# Fitting a nanobody to the strands of a DUF3006 protein

A binding site built mostly from β-strands poses a mixed chemical problem. This one, on a DUF3006 domain-containing protein from Thermotogota, combines hydrophobic side chains, charged side chains and polar backbone. Covering a greasy surface generally pays, but every polar group that loses its water needs a new partner.

The target: MSDCEKLLEKIAERFGCKVWVCEKIGKRISHIPGLKAGEERFLPPMVGFEDEKYVVFVQADEMSDQLKDMCEKVIECVRSDRKDRTPPRKGDS

The starting nanobody: QLQLVETGGGLVKPGGSLRLSCVVSGFSISDYDMAWVRQAPGKELEWVSTIDSDTGNKYYEDSVRGRFTISTDNAKNTLYLQMSSLKPEDTAVYYCARLFYDDNTGRYLANPWGQGTQVTVSS

All the structures and outcomes here were computed, and none was measured in an experiment. Numbering runs sequentially along each chain, without an antibody scheme, and every swap was made in the nanobody, on the best design so far.

## 1. F to D at position 100

F100, in the CDR3 loop, lay against the target's K24, I29 and F57. The takeaway for aspartate was that predicted binding deteriorated sharply.

The mutant had no reliable pose and was dropped. A short, charged side chain was probably a poor substitute for a ring covering hydrophobic surface.

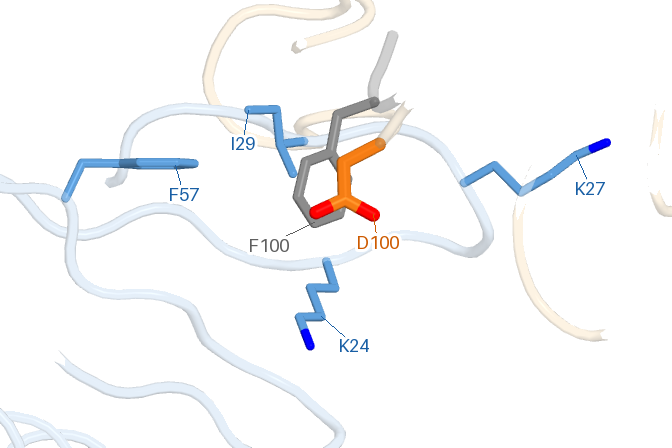
F (gray) to D (orange) at position 100, overlaid on the earlier pose, with target K24, K27, I29 and F57 in blue. Dashes in these pictures mark polar contacts in a single prediction; the text counts only contacts that most of the models share.

## 2. L to I at position 109

L109, also in CDR3, touched the target's P45 and F57. What isoleucine produced was tighter predicted binding, and it was carried forward.

I109 kept the same partners, while the binder's N111 lost its hydrogen bond to the backbone of target P45. Branching nearer the backbone may have improved the fit, but the contacts did not explain the gain.

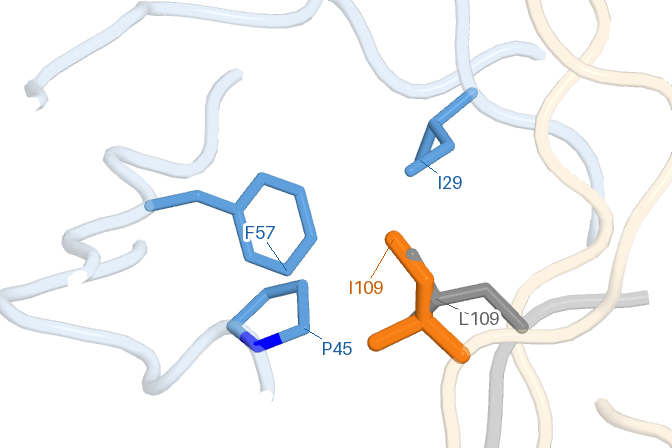
L to I at position 109, with target I29, P45 and F57.

## 3. S to W at position 53

S53, in CDR2, only grazed the target's K27. Swapping in tryptophan left the nanobody a far weaker predicted binder.

No dependable complex emerged, and serine stayed. The bulky ring may have crowded the binder's neighboring D52 and D54, which formed salt bridges with that lysine.

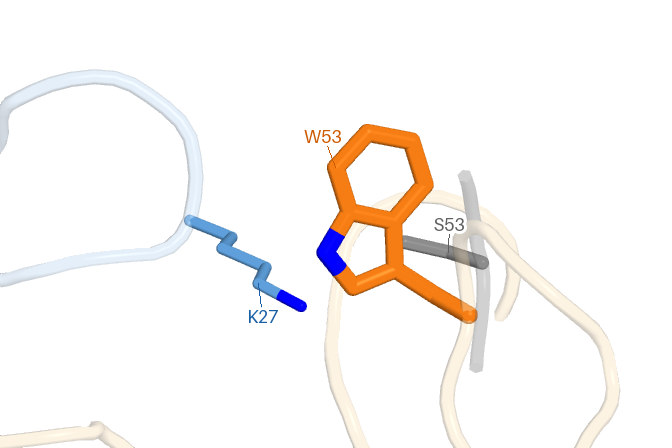
S to W at position 53, beside target K27.

## 4. D to Q at position 102, N to I at position 111

In CDR3, D102 rested on the target's I29, and N111 on its V47. The pair of swaps was strongly unfavorable for predicted binding.

The mutant could not be placed with confidence, and neither swap was kept. Lengthening one side chain or removing the other's polar group might have disturbed the loop, but their effects could not be separated.

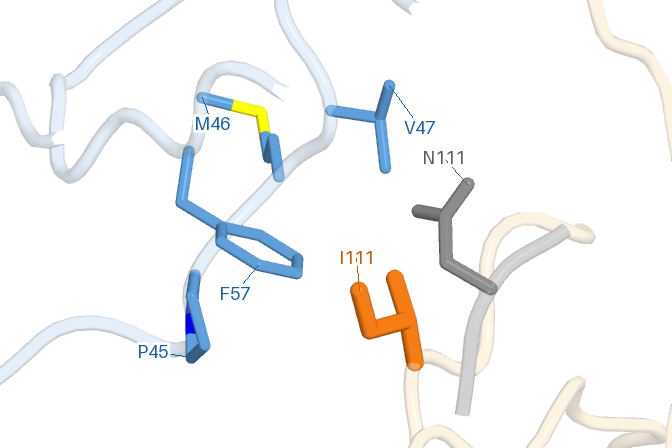
N to I at position 111, with target P45, M46, V47 and F57.

## 5. I to F at position 109

I109 sat against the target's P45 and F57. The verdict on phenylalanine was that modelled binding fell steeply.

With no trustworthy pose, the reason was a matter of inference. Leucine and isoleucine had both been accommodated, so a rigid ring was probably too large or the wrong shape. Isoleucine remained.

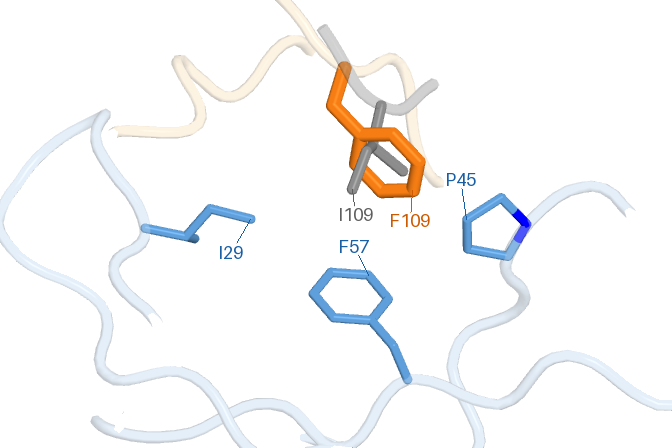
I to F at position 109, with target I29, P45 and F57.

## 6. D to W at position 102, D to T at position 103

D102 touched the target's I29. D103 lay along target R28, formed a salt bridge with it, and shared a backbone hydrogen bond with I29. What these swaps produced was much weaker computed binding.

The pose became uncertain, and both aspartates stayed. Losing negative charge near the arginine or adding tryptophan's bulk could each have contributed.

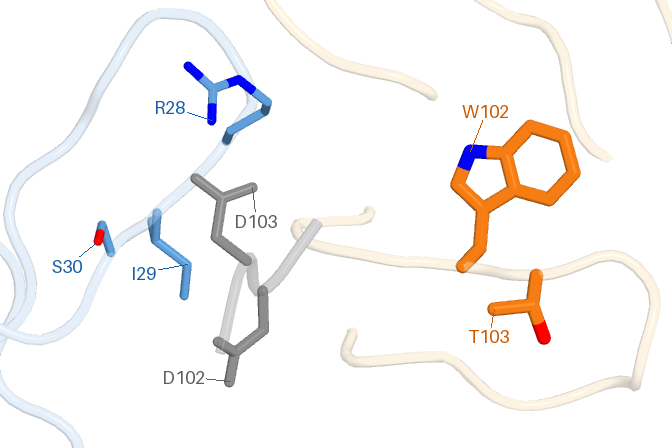
D to W at position 102 and D to T at position 103, overlaid on the earlier pose, with target R28, I29 and S30.

## 7. F to L at position 100, I to L at position 109

F100 contacted the target's K24, I29 and F57, and I109 its P45 and F57. Putting leucine at both positions left the nanobody a weaker predicted binder, so the mutant was set aside.

L100 reached only I29, L109 kept its partners, and the binder's N111 lost touch with target V47. Reduced coverage at 100 plausibly hurt, though the mutant also undid the earlier gain at 109.

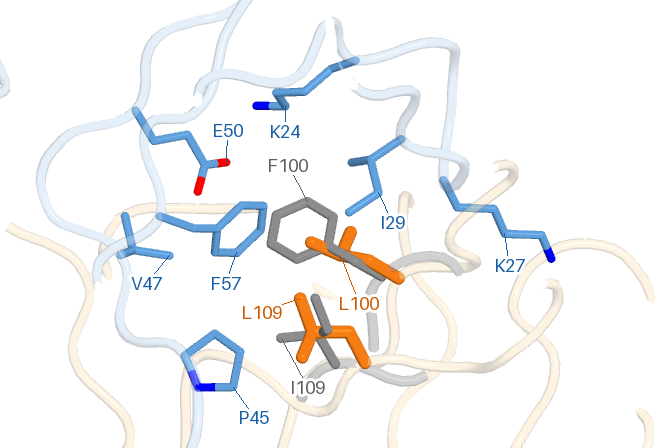
F to L at position 100 and I to L at position 109, with target residues including K24, I29, P45 and F57.

## 8. N to D at position 111

N111 leaned on the target's V47. Aspartate was favorable for predicted binding and joined I109 in the best design so far.

D111 touched target M46 and V47 and hydrogen-bonded to the V47 backbone. The binder's F100 also reached V47, while its Y101 lost a backbone hydrogen bond to target K27. A carboxylate is a good acceptor for a backbone NH, which may have seated this end of CDR3 more snugly.

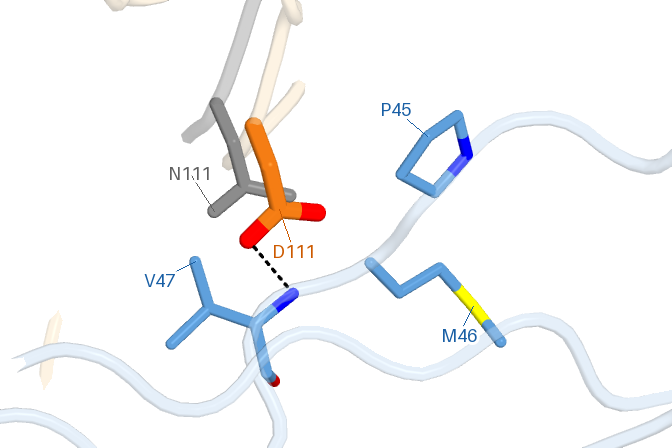
N to D at position 111, with target P45, M46 and V47.

## 9. Y to A at position 32, D to E at position 33

In CDR1, Y32 brushed the target's K24 and E50, while D33 lay against its K27 in a salt bridge. The takeaway for this pair was that predicted binding deteriorated badly.

Neither new residue held a steady contact, and the binder's R98 ended up near the similarly positive target K24. Losing the ring or lengthening the acid may have shifted the loops. Both swaps were discarded.

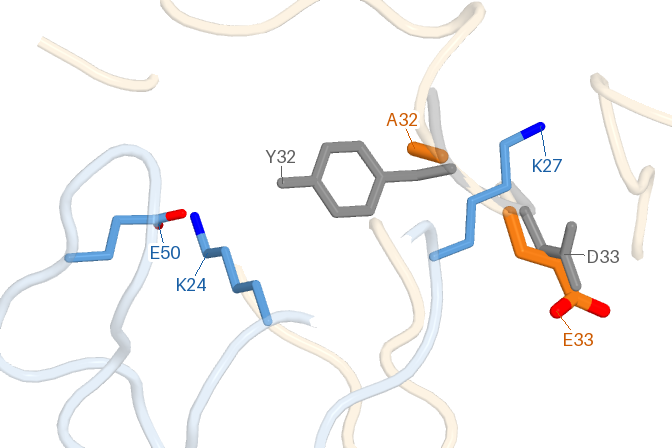
Y to A at position 32 and D to E at position 33, with target K24, K27 and E50.

## 10. D to Y at position 33, Y to W at position 101

D33 was salt-bridged to the target's K27. Y101, in CDR3, lay on target R28 and bonded backbone to backbone with I29. What the swaps produced together was tighter modelled binding, and both were carried forward.

Y33 pressed against K27 without the salt bridge, and W101 kept the old tyrosine's contacts. The binder's S30 gained a backbone hydrogen bond to K27, its D52 now packed against that lysine, and its Y32 hydrogen-bonded to target K24. Aromatic faces suit the long side chains of lysine and arginine, which may explain the gain, though neither swap could be credited alone.

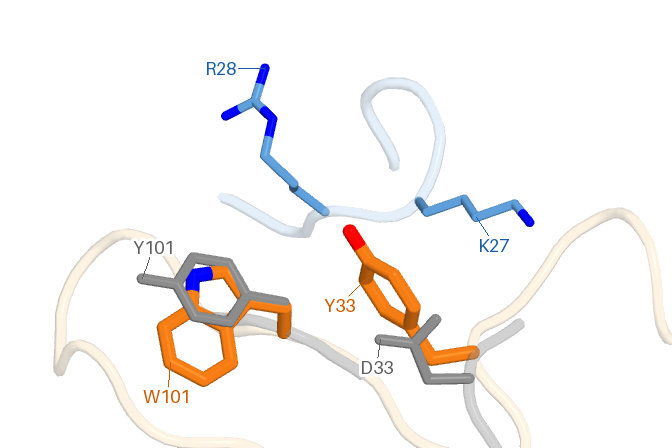
D to Y at position 33 and Y to W at position 101, with target K27 and R28.

## 11. A to W at position 110

A110, in CDR3, made only glancing contact with the target's P45. Swapping in tryptophan left a much weaker binder in the prediction.

There was no convincing pose, and alanine stayed. So large a residue may have dislodged the binder's I109 and D111 on either side.

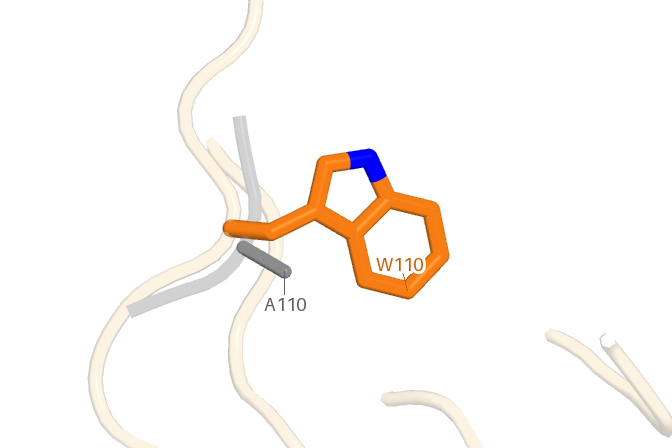
A to W at position 110, overlaid on the earlier pose, with no target residue near enough to draw.

## 12. D to E at position 103

D103 lay against the target's R28 in a salt bridge and made a backbone hydrogen bond with its I29. Glutamate was roughly neutral for predicted binding, so the best design so far kept aspartate.

E103 preserved the backbone bond but left R28 to touch and hydrogen-bond with the target's S30. The new contacts apparently offset the lost ones.

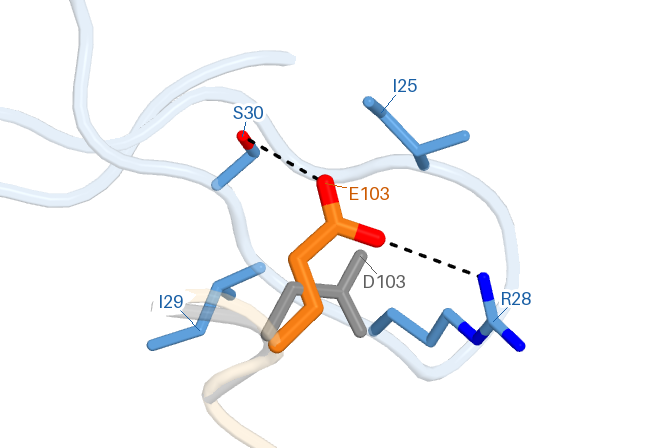
D to E at position 103, with target I25, R28, I29 and S30.

## 13. D to L at position 52

D52, in CDR2, held the target's K27 through packing and a salt bridge. The verdict on leucine was that computed binding dropped a long way.

The mutant found no reliable placement and was dropped. Leucine branches much as aspartate does but cannot balance a lysine's charge, suggesting that the carboxylate mattered here.

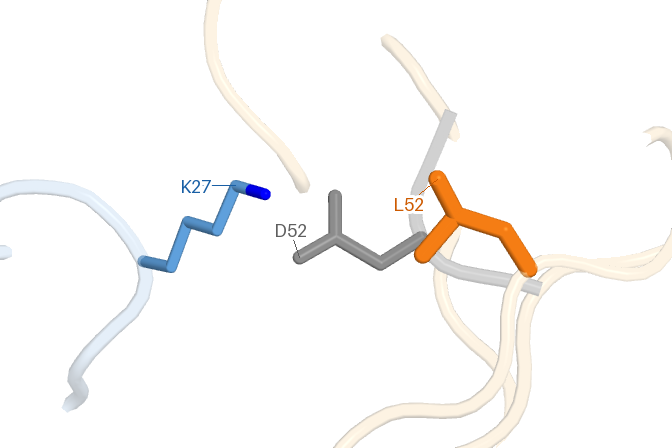
D to L at position 52, beside target K27.

## 14. N to L at position 104

N104, in CDR3, touched the target's H31 and hydrogen-bonded to its backbone. What leucine produced was weaker predicted binding, and asparagine stayed.

L104 had no lasting contact, and the binder's D103 lost its backbone bond to target I29. The asparagine probably helped hold this stretch of loop along the target's strand.

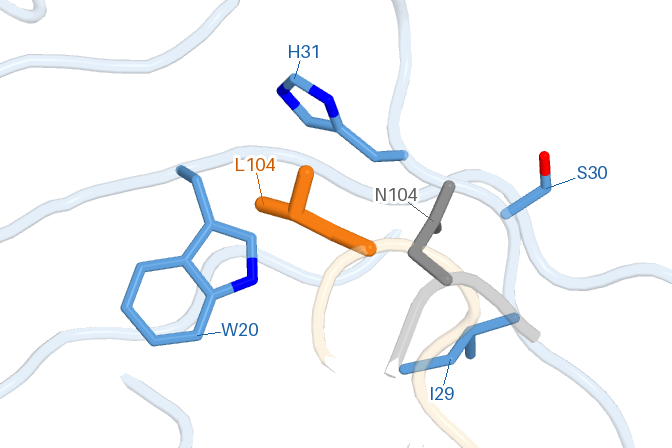
N to L at position 104, with target W20, I29, S30 and H31.

## 15. Y to K at position 32

Y32 hydrogen-bonded to the target's K24. Swapping in lysine left the nanobody a far weaker predicted binder, so tyrosine remained.

K32 merely skimmed target K27. The binder's S30 lost its bond to K27, and its F100 lost contact with target V47. Removing the ring may have unsettled CDR1, with a positive charge near the target's lysines adding to the cost.

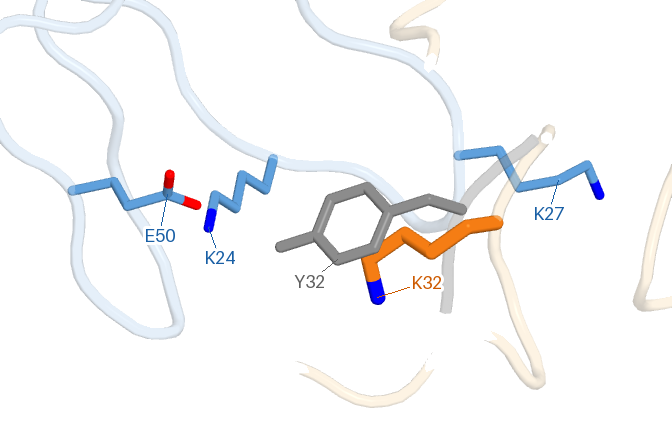
Y to K at position 32, with target K24, K27 and E50.

## 16. F to L at position 100

F100 now covered the target's I29, V47 and F57. Leucine, this time on its own, was strongly unfavorable for modelled binding.

The complex had no well-defined pose, and the swap was rejected. Being hydrophobic seemed insufficient here, perhaps because leucine lacks the ring's reach and flat face.

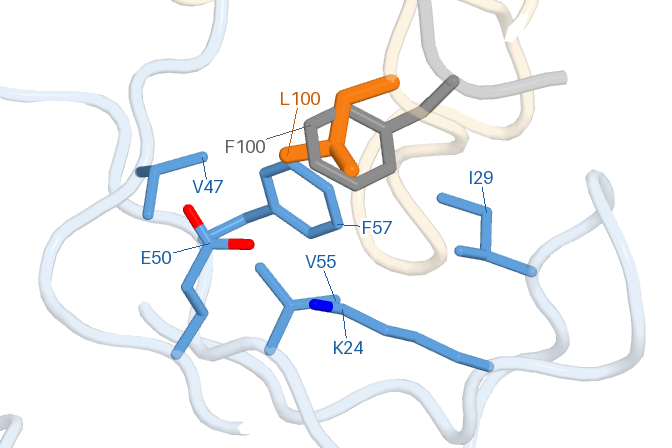
F to L at position 100, overlaid on the earlier pose, with target residues including I29, V47 and F57.

## 17. F to R at position 100

The starting point was again F100 against the target's I29, V47 and F57. The takeaway for arginine was that predicted binding deteriorated severely.

No credible pose appeared, and phenylalanine stayed. Arginine has plenty of length, but like aspartate it would probably have put a charge on a greasy patch.

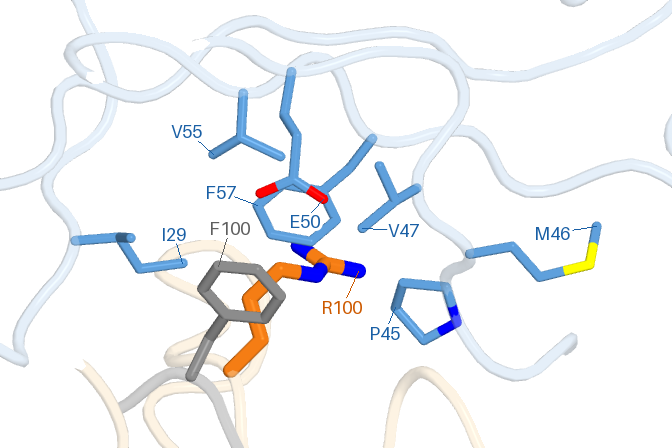
F to R at position 100, overlaid on the earlier pose, with target residues including I29, V47, E50 and F57.

## 18. D to K at position 54, A to L at position 110

D54, in CDR2, nestled against the target's K27 in a salt bridge, and A110 scarcely reached target P45. What this pair produced was far weaker predicted binding.

The pose was unreliable, and neither swap was kept. Charge repulsion at 54 and crowding at 110 were both plausible causes.

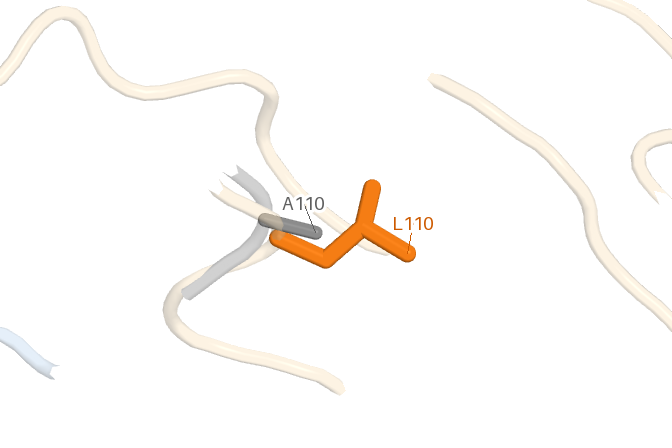
A to L at position 110, overlaid on the earlier pose, with no target residue near enough to draw.

## 19. D to Y at position 52, D to E at position 103

D52 and D103 formed salt bridges with the target's K27 and R28 respectively, and D103 also bonded to the backbone of target I29. Swapping in tyrosine and glutamate left a much weaker predicted binder.

The mutant could not be positioned confidently and was discarded. Since glutamate at 103 had been about neutral alone, tyrosine was the likelier cause. Like leucine at 52, it removed a charge partner for K27.

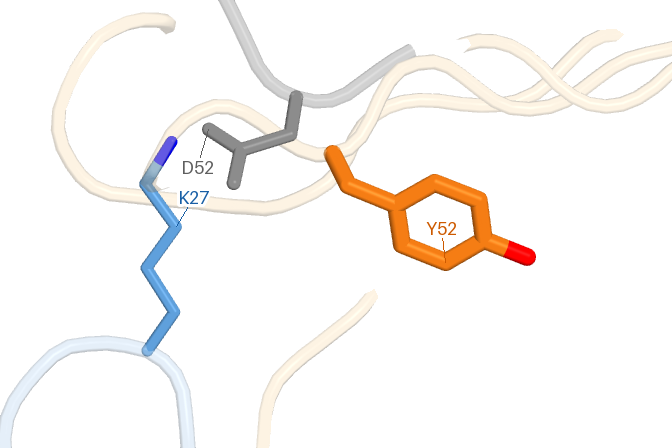
D to Y at position 52, overlaid on the earlier pose, beside target K27.

## The resulting design

The best design overall was mutant 10, which carried D to Y at position 33, Y to W at position 101, L to I at position 109 and N to D at position 111. Its predicted binding was far better than the starting nanobody's, and its interface was modelled with confidence.

The final sequence: QLQLVETGGGLVKPGGSLRLSCVVSGFSISDYYMAWVRQAPGKELEWVSTIDSDTGNKYYEDSVRGRFTISTDNAKNTLYLQMSSLKPEDTAVYYCARLFWDDNTGRYIADPWGQGTQVTVSS

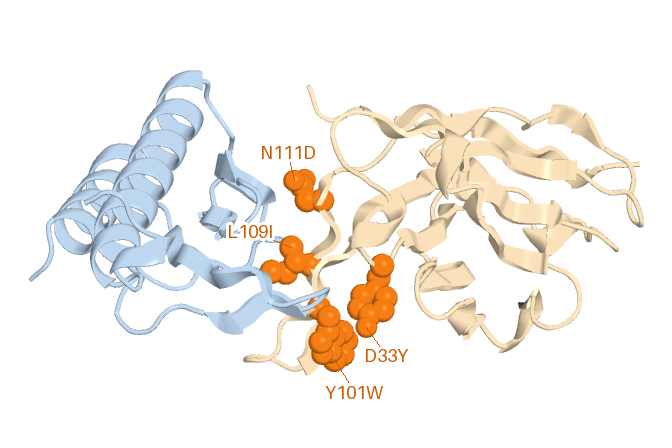
The final complex, with the target in pale blue, the binder in pale orange and the side chains changed from the start as orange spheres.

## What this target wants from a binder

The predictions favored well-fitted hydrophobic cover for the target's I29, P45, V47 and F57. That meant phenylalanine at binder position 100, where smaller or charged replacements fared poorly, and isoleucine at 109, ahead of leucine and well ahead of phenylalanine.

Around the target's K24, K27 and R28, they favored a mixture of acids and aromatics. The binder's D52 and D54 paired with K27, and its Y32 hydrogen-bonded to K24. Y33 and W101, tested only together, lay against K27 and R28. Position 103 accepted either aspartate or glutamate, so not every salt bridge was essential. The binder's R98 paired with target E50 but was never varied.

They also favored hydrogen bonds to the target's backbone: from the main chain of binder positions 101 and 103 to I29, from asparagine at 104 to H31, and from aspartate at 111 to V47.

The swaps to avoid, by these predictions, were tryptophan at the small positions 53 and 110, loss of the acid at 52, leucine at 104, and lysine at 32 or possibly 54, close to the target's own positive charges.